# A nanobody against the helix and strand face of acylphosphatase

This site on a bacterial acylphosphatase posed a problem of mixed chemistry. A helix and a neighboring strand presented greasy side chains, including L, F and M, among acidic and basic ones. A binder had to cover the nonpolar surface while leaving the nearby charges and backbone groups with either a partner or access to water.

The target sequence: MEKVLYKIVVKGKVQGVWFRKYTFNEATRLGIKGFVKNEINNTVYIEAEGTLTTLNEFVKWLHKGSPLSKVSLVTFEMDKLKYYKNFEIYS

The starting nanobody: QVQLVESGGGLVQAGGSLRLSCAASGFTYPIQLMAWYRQAPGKEREWVAAITTSGGTTKYADSVKGRFTISRDNAKNTVYLQMNSLKPEDTAVYYCYVLTVPEYWGQGTQVTVSA

Modelled complex:
Amino acid sequence: MEKVLYKIVVKGKVQGVWFRKYTFNEATRLGIKGFVKNEINNTVYIEAEGTLTTLNEFVKWLHKGSPLSKVSLVTFEMDKLKYYKNFEIYS
Amino acid sequence: QVQLVESGGGLVQAGGSLRLSCAASGFTYPIQLMAWYRQAPGKEREWVAAITTSGGTTKYADSVKGRFTISRDNAKNTVYLQMNSLKPEDTAVYYCYVLTVPEYWGQGTQVTVSA
């Protein structure tokens, strides 16, 4: 199946709550490549590559987030593939 | 209270065209993506075309590129699928899909393409 790239912004109580670790675990479970990082504006930024169906499952999970998180908004846009090899946690 | 209203399916000869529509209402969380899926008899449901609500970016399955066009009315939360140059292998139930919180599926509309 054709792959796409989602560029995702997650807002809410999403830093200091293990969000990136849980995101890594979910992306790995779904076979998604890309990265997750904290932004200085207190959001989490993700680039995720996979099939449309798996990325939509991933977005649904992001609304739940990590156990201690409180996700208020998930937004994303589709873009050209960058061909990530792994899913990584960035600082 | 959430409603997806699909229309436009039917029987058409190969080489013909159909236009599907799906009007979405009753959502409280913003819609992020609208798409069409299809399921042929004995096969798994597969995505066909998708459009984001933020940037309006479109993606298509390889099997329909150049023949199908997805579009959206920005004001109405309505998504369309223009299906041209239809082939018998396009015969399926077509489902409207809306990604929000949670996701929603339409009831499906039959498209039958005769040889």

Residues are numbered sequentially along each chain, without an antibody numbering scheme. All structures and outcomes were computed rather than measured, with changes in binding taken from how a structure prediction model rated each interface. Every trial altered the nanobody and was compared with the current lead, initially the starting design.

## CDR3 at the helix, CDR1 and CDR2 along the strand

The first trial, E103→M in CDR3, made a far poorer predicted binder. The binder's E103 had packed against K60 of the target helix and formed a salt bridge with it, despite lying near the target's like-charged E57. M103 kept the packing but could not pair with the charge, and a distant salt bridge from binder K65 to target E2 also disappeared. The attraction to K60 apparently mattered more than the repulsion from E57.

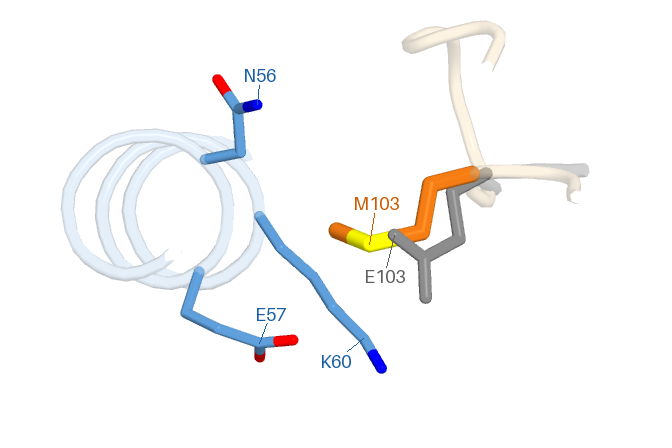
E103→M beside target N56, E57 and K60, with the old side chain gray, the new one orange and target residues blue. These views use one predicted model apiece and draw its polar contacts as dashes; the text goes by what most predictions agree on, which may be fewer bonds.

With Y29→L/L33→V in CDR1, predicted affinity was much lower. The binder's Y29 had rested on target H63 and hydrogen-bonded to the backbone of target V74, while its L33 lay against target F76. The variant could not be docked with confidence, so there were no new contacts to read, and this trial alone could not separate the substitutions.

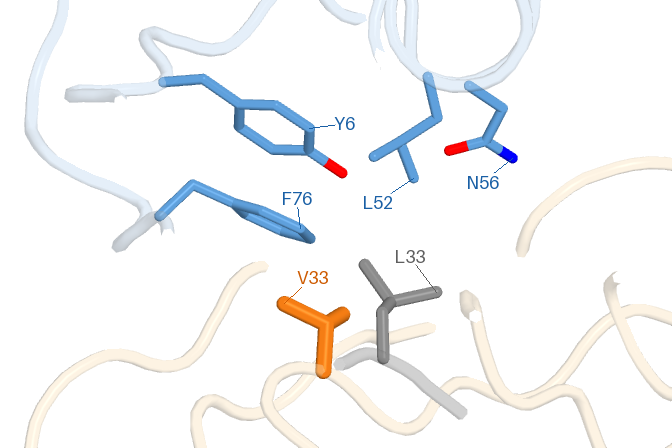
L33→V with target Y6, L52, N56 and F76.

T52→N in CDR2 also underperformed badly in silico. T52 had hydrogen-bonded to E77 on the target strand and packed against both E77 and M78. No reliable complex emerged with N52. An amide can still form hydrogen bonds, but it probably could not reproduce the compact arrangement of a hydroxyl beside a methyl group.

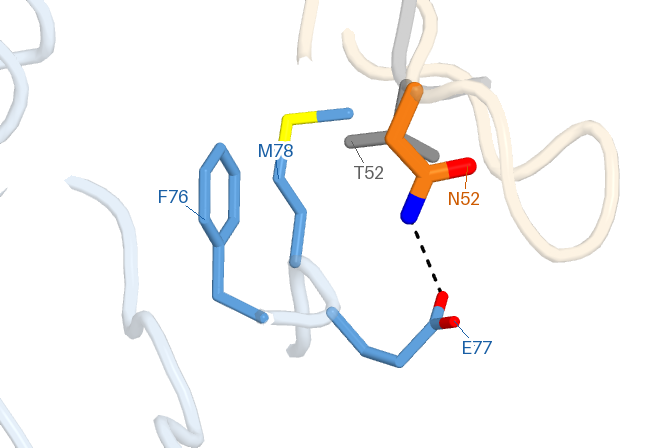
T52→N with target F76, E77 and M78.

Y29→L on its own left predicted binding essentially unchanged. L29 made no persistent contact with the target, and the hydrogen bond from binder S54 to the backbone of target F76 also went. The tyrosine's contacts therefore seemed dispensable, which implicated L33→V, alone or in combination, in the earlier paired loss.

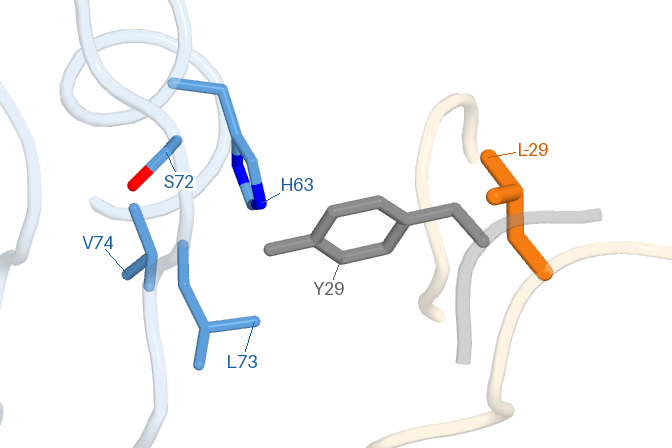
Y29→L near target H63, S72, L73 and V74.

E103→D gave a better predicted binder and became the current lead. D103 had the same relationships with the target as its predecessor: packing and a salt bridge with K60, and a like charge nearby at E57. The contacts did not explain the gain, although a shorter, less flexible side chain might pay less to hold its carboxylate in place.

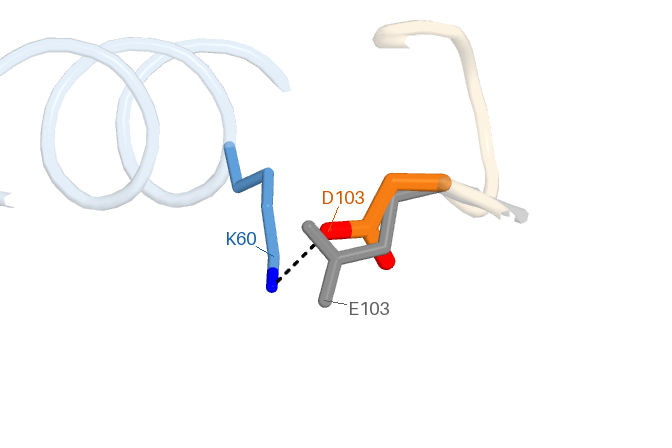
E103→D beside target K60.

## The strand edge and its flanking loops

S54→L in CDR2 performed about as well in silico as the current lead and was not kept. S54 had hydrogen-bonded to target E77, whereas L54 only grazed it. Binder T52, G55 and T57 also served that glutamate in the lead, which may be why one hydroxyl could be spared.

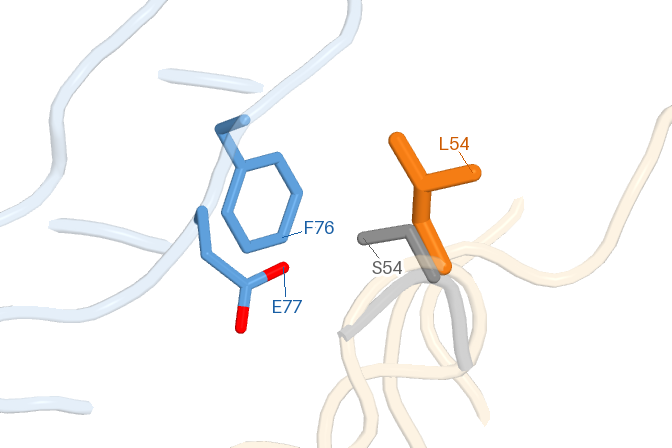
S54→L with target F76 and E77.

Predicted binding was improved by Y29→E/G55→Y, and both substitutions entered the current lead. E29 gave up the tyrosine's packing on target H63 and found no stable partner. Y55 retained the backbone hydrogen bond to target E77 and added side-chain packing against it. The framework also gained contacts, with binder Y37, E46 and W47 reaching target L52, M1 and V4, respectively. Credit could not yet be assigned to either substitution.

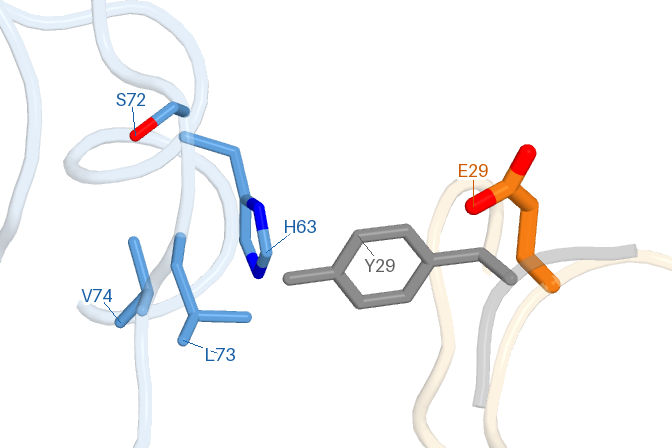
Y29→E near target H63, S72, L73 and V74.

For T52→S/Y97→L, predicted affinity was far lower, and the model found no convincing placement for the nanobody. Serine kept the hydroxyl with which T52 had engaged target E77 but lacked the methyl group available for packing. Leucine removed the CDR3 ring that had lain against target N56. Either loss, or both, could have been responsible.

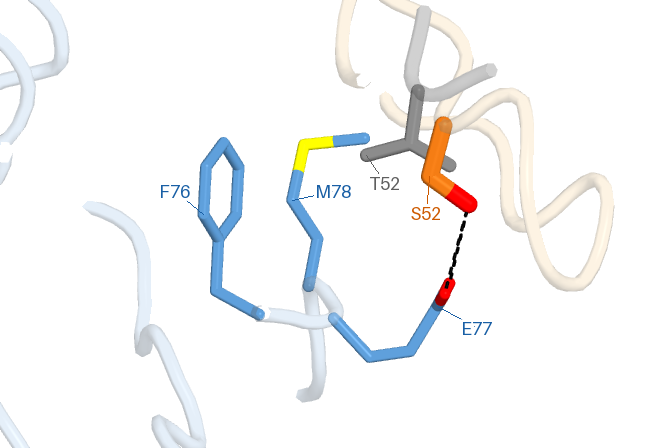
T52→S with target F76, E77 and M78.

L33→N/V101→Y likewise produced a much poorer predicted binder with no trustworthy bound structure. L33 had covered target F76, and V101 had packed on target H63. A polar amide against a phenyl ring and a bulky aromatic in a valine's place were both plausible liabilities, but they were not tested separately.

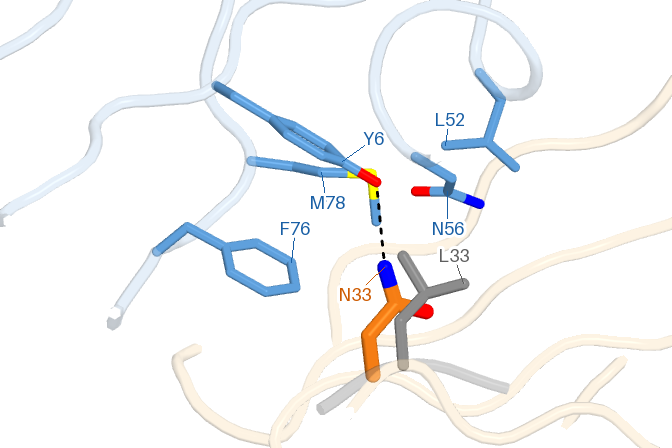
L33→N with target Y6, L52, N56, F76 and M78.

The reversion Y55→G left predicted affinity about the same, and the current lead retained Y55. Glycine lost the packing on target E77 but preserved the backbone hydrogen bond. The ring thus appeared to add little, suggesting that the earlier gain owed more to E29, although no direct contact accounted for that.

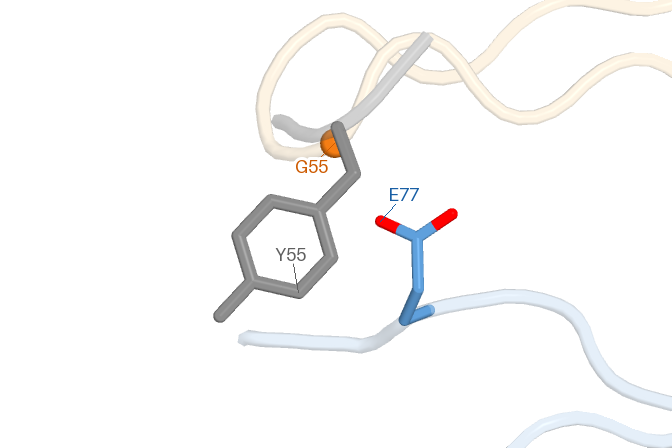
Y55→G beside target E77.

## Charged surfaces on the helix and strand

D103→W sharply reduced predicted binding. The aspartate's salt bridge to target K60 was no longer possible, and the complex became too uncertain to interpret. As with methionine, a large uncharged side chain seemed a poor match for this charged stretch of helix.

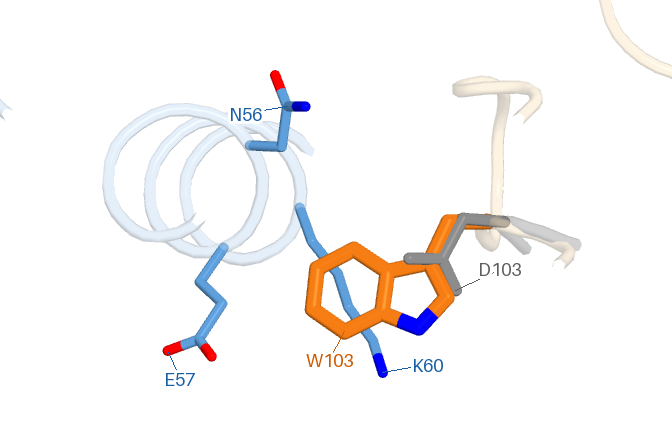
D103→W with target N56, E57 and K60.

With T57→R in CDR2, predicted binding was effectively level, so threonine stayed. T57 had hydrogen-bonded to target E77 and packed on M78. R57 instead packed on E77, hydrogen-bonded to the M78 backbone and reached D79 for a salt bridge, while binder S54 regained its bond to the target F76 backbone. The new interactions may simply have offset the old ones and the cost of ordering a long side chain.

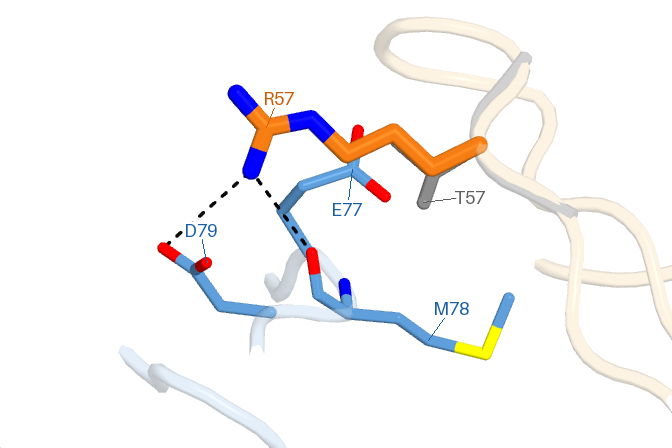
T57→R with target E77, M78 and D79.

P102→T in CDR3 outperformed the current lead in silico and replaced it. Proline had made no lasting contact with the target, and threonine only brushed K60 on the target helix. So marginal a contact hardly explained the gain. Removing the proline's backbone constraint may have let the loop seat its neighbors, V101 and D103, more comfortably.

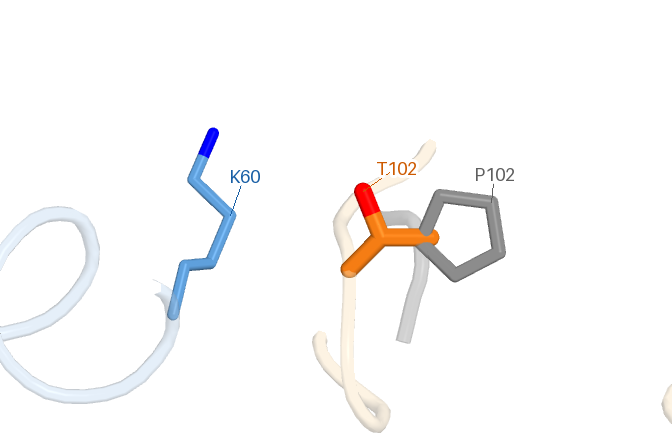
P102→T beside target K60.

## The groove between helix and strand

Q32→N/V101→P was a far poorer predicted binder. Q32 in CDR1 had spanned the groove, hydrogen-bonding to the target's H63 and V74 backbone while packing on F76. The shorter N32 held the strand contacts but lost H63. P101 still packed on H63, as valine had. The missing hydrogen bond was the visible difference, but proline could also have strained CDR3, so the cause remained unresolved.

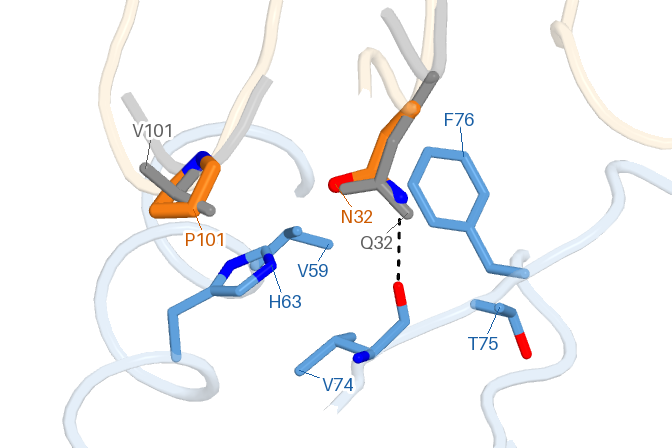
Q32→N/V101→P with target V59, H63, V74, T75 and F76.

Predicted affinity was also much lower with Y97→N/L99→I in CDR3. N97 scarcely reached target N56, where the tyrosine had packed. L99 had contacted target N56, V59, K60 and F76, but I99 retained only N56. Binder L33 picked up target Y6 and M78, while binder Q32, E46 and A50 lost their contacts with target H63, M1 and L52, respectively. The pattern suggested that the whole nanobody had shifted.

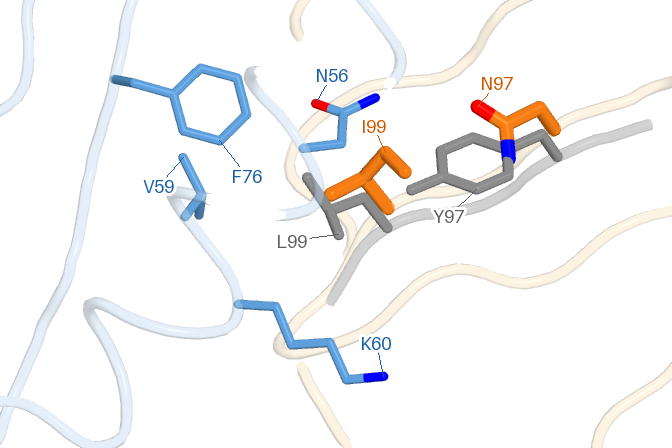
Y97→N/L99→I with target N56, V59, K60 and F76.

L99→V alone underperformed by a wide margin in silico. V99 still touched target N56 and F76 but no longer reached V59 or K60. Binder Q32 exchanged its hydrogen bond to target H63 for one to the F76 backbone, and framework packing on target M1 and V4 was lost. Both valine and isoleucine branch close to the backbone, so leucine's more distant branch probably let it fill the groove and steady the surrounding contacts.

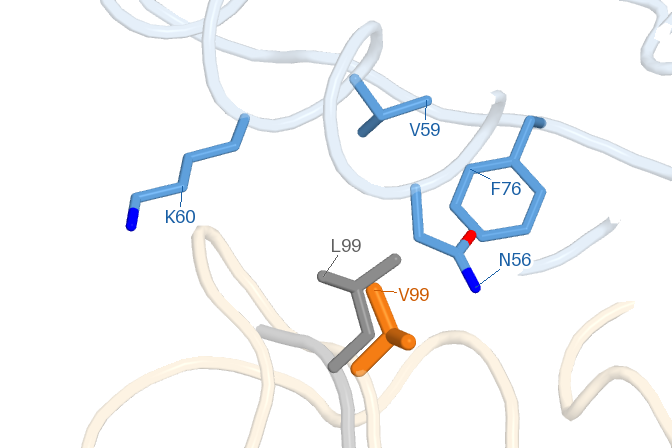
L99→V with target N56, V59, K60 and F76.

## Side chains facing target K60 and E77

D103→N reduced predicted binding, though less severely than methionine or tryptophan had at this position. N103 hydrogen-bonded to target E57 but lost both the packing and the salt bridge with K60. Binder L99 also lost K60, while binder Y97 gained a hydrogen bond to target N56. Because the amide was almost the same size as the acid, this was the clearest indication that the charge itself mattered.

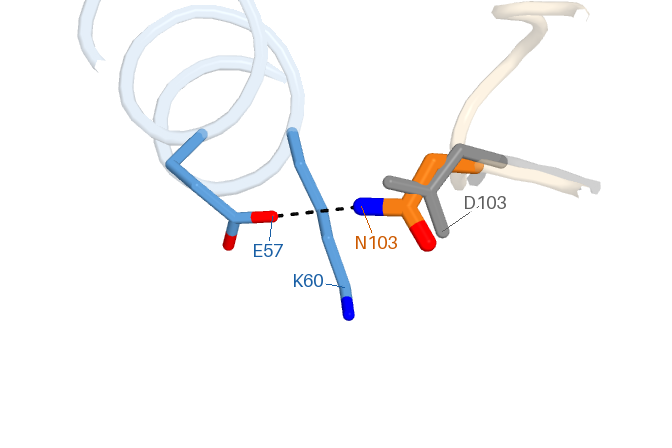
D103→N with target E57 and K60.

Y55→R made no appreciable difference to predicted affinity and was not adopted. Like tyrosine, arginine packed on target E77 and kept the backbone hydrogen bond, without forming a salt bridge. Glycine, tyrosine and arginine all behaved similarly here, consistent with an interaction supplied mainly by the backbone.

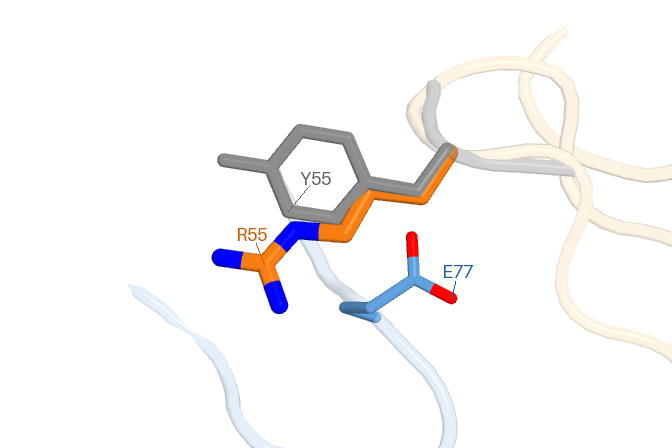
Y55→R beside target E77.

## What this surface asks of a binder

The best design carried Y29→E/G55→Y/P102→T/E103→D. It had a confidently modelled interface and was a far better predicted binder than the starting nanobody.

Its sequence: QVQLVESGGGLVQAGGSLRLSCAASGFTEPIQLMAWYRQAPGKEREWVAAITTSYGTTKYADSVKGRFTISRDNAKNTVYLQMNSLKPEDTAVYYCYVLTVTDYWGQGTQVTVSA

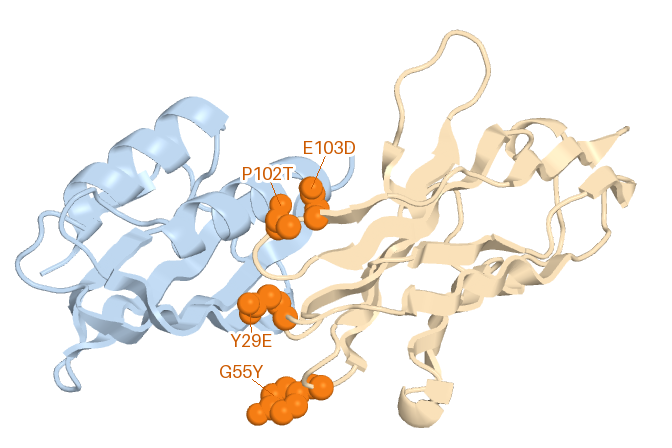
The whole final complex, with the target pale blue, the binder pale orange and side chains that differ from the start shown as orange spheres.

The predictions favored a well-filled groove, with leucine at binder position 99 reaching both the target helix and F76. They also supported keeping binder L33 against F76, Q32 between H63 and the V74 backbone, Y97 on N56 and V101 on H63, although those positions were changed only in pairs. Framework residues Y37, E46 and W47 covered the target's N-terminus and the region around L52, but were never varied.

On the polar flanks, the predictions favored an acid at binder position 103, preferably aspartate, to pair with target K60, and threonine over proline at 102. Binder position 52 did best with threonine against target E77 and M78. Positions 54, 55 and 57 tolerated quite different side chains, and position 29 needed no aromatic contact, with glutamate possibly helping.

The changes to avoid, on these predictions, were removing the charge at binder position 103, putting a β-branched residue at 99 and replacing T52. Extra contacts at the tolerant edge of CDR2 brought no clear benefit on their own, so the priority was to preserve the fit in the groove and the salt bridge beside it.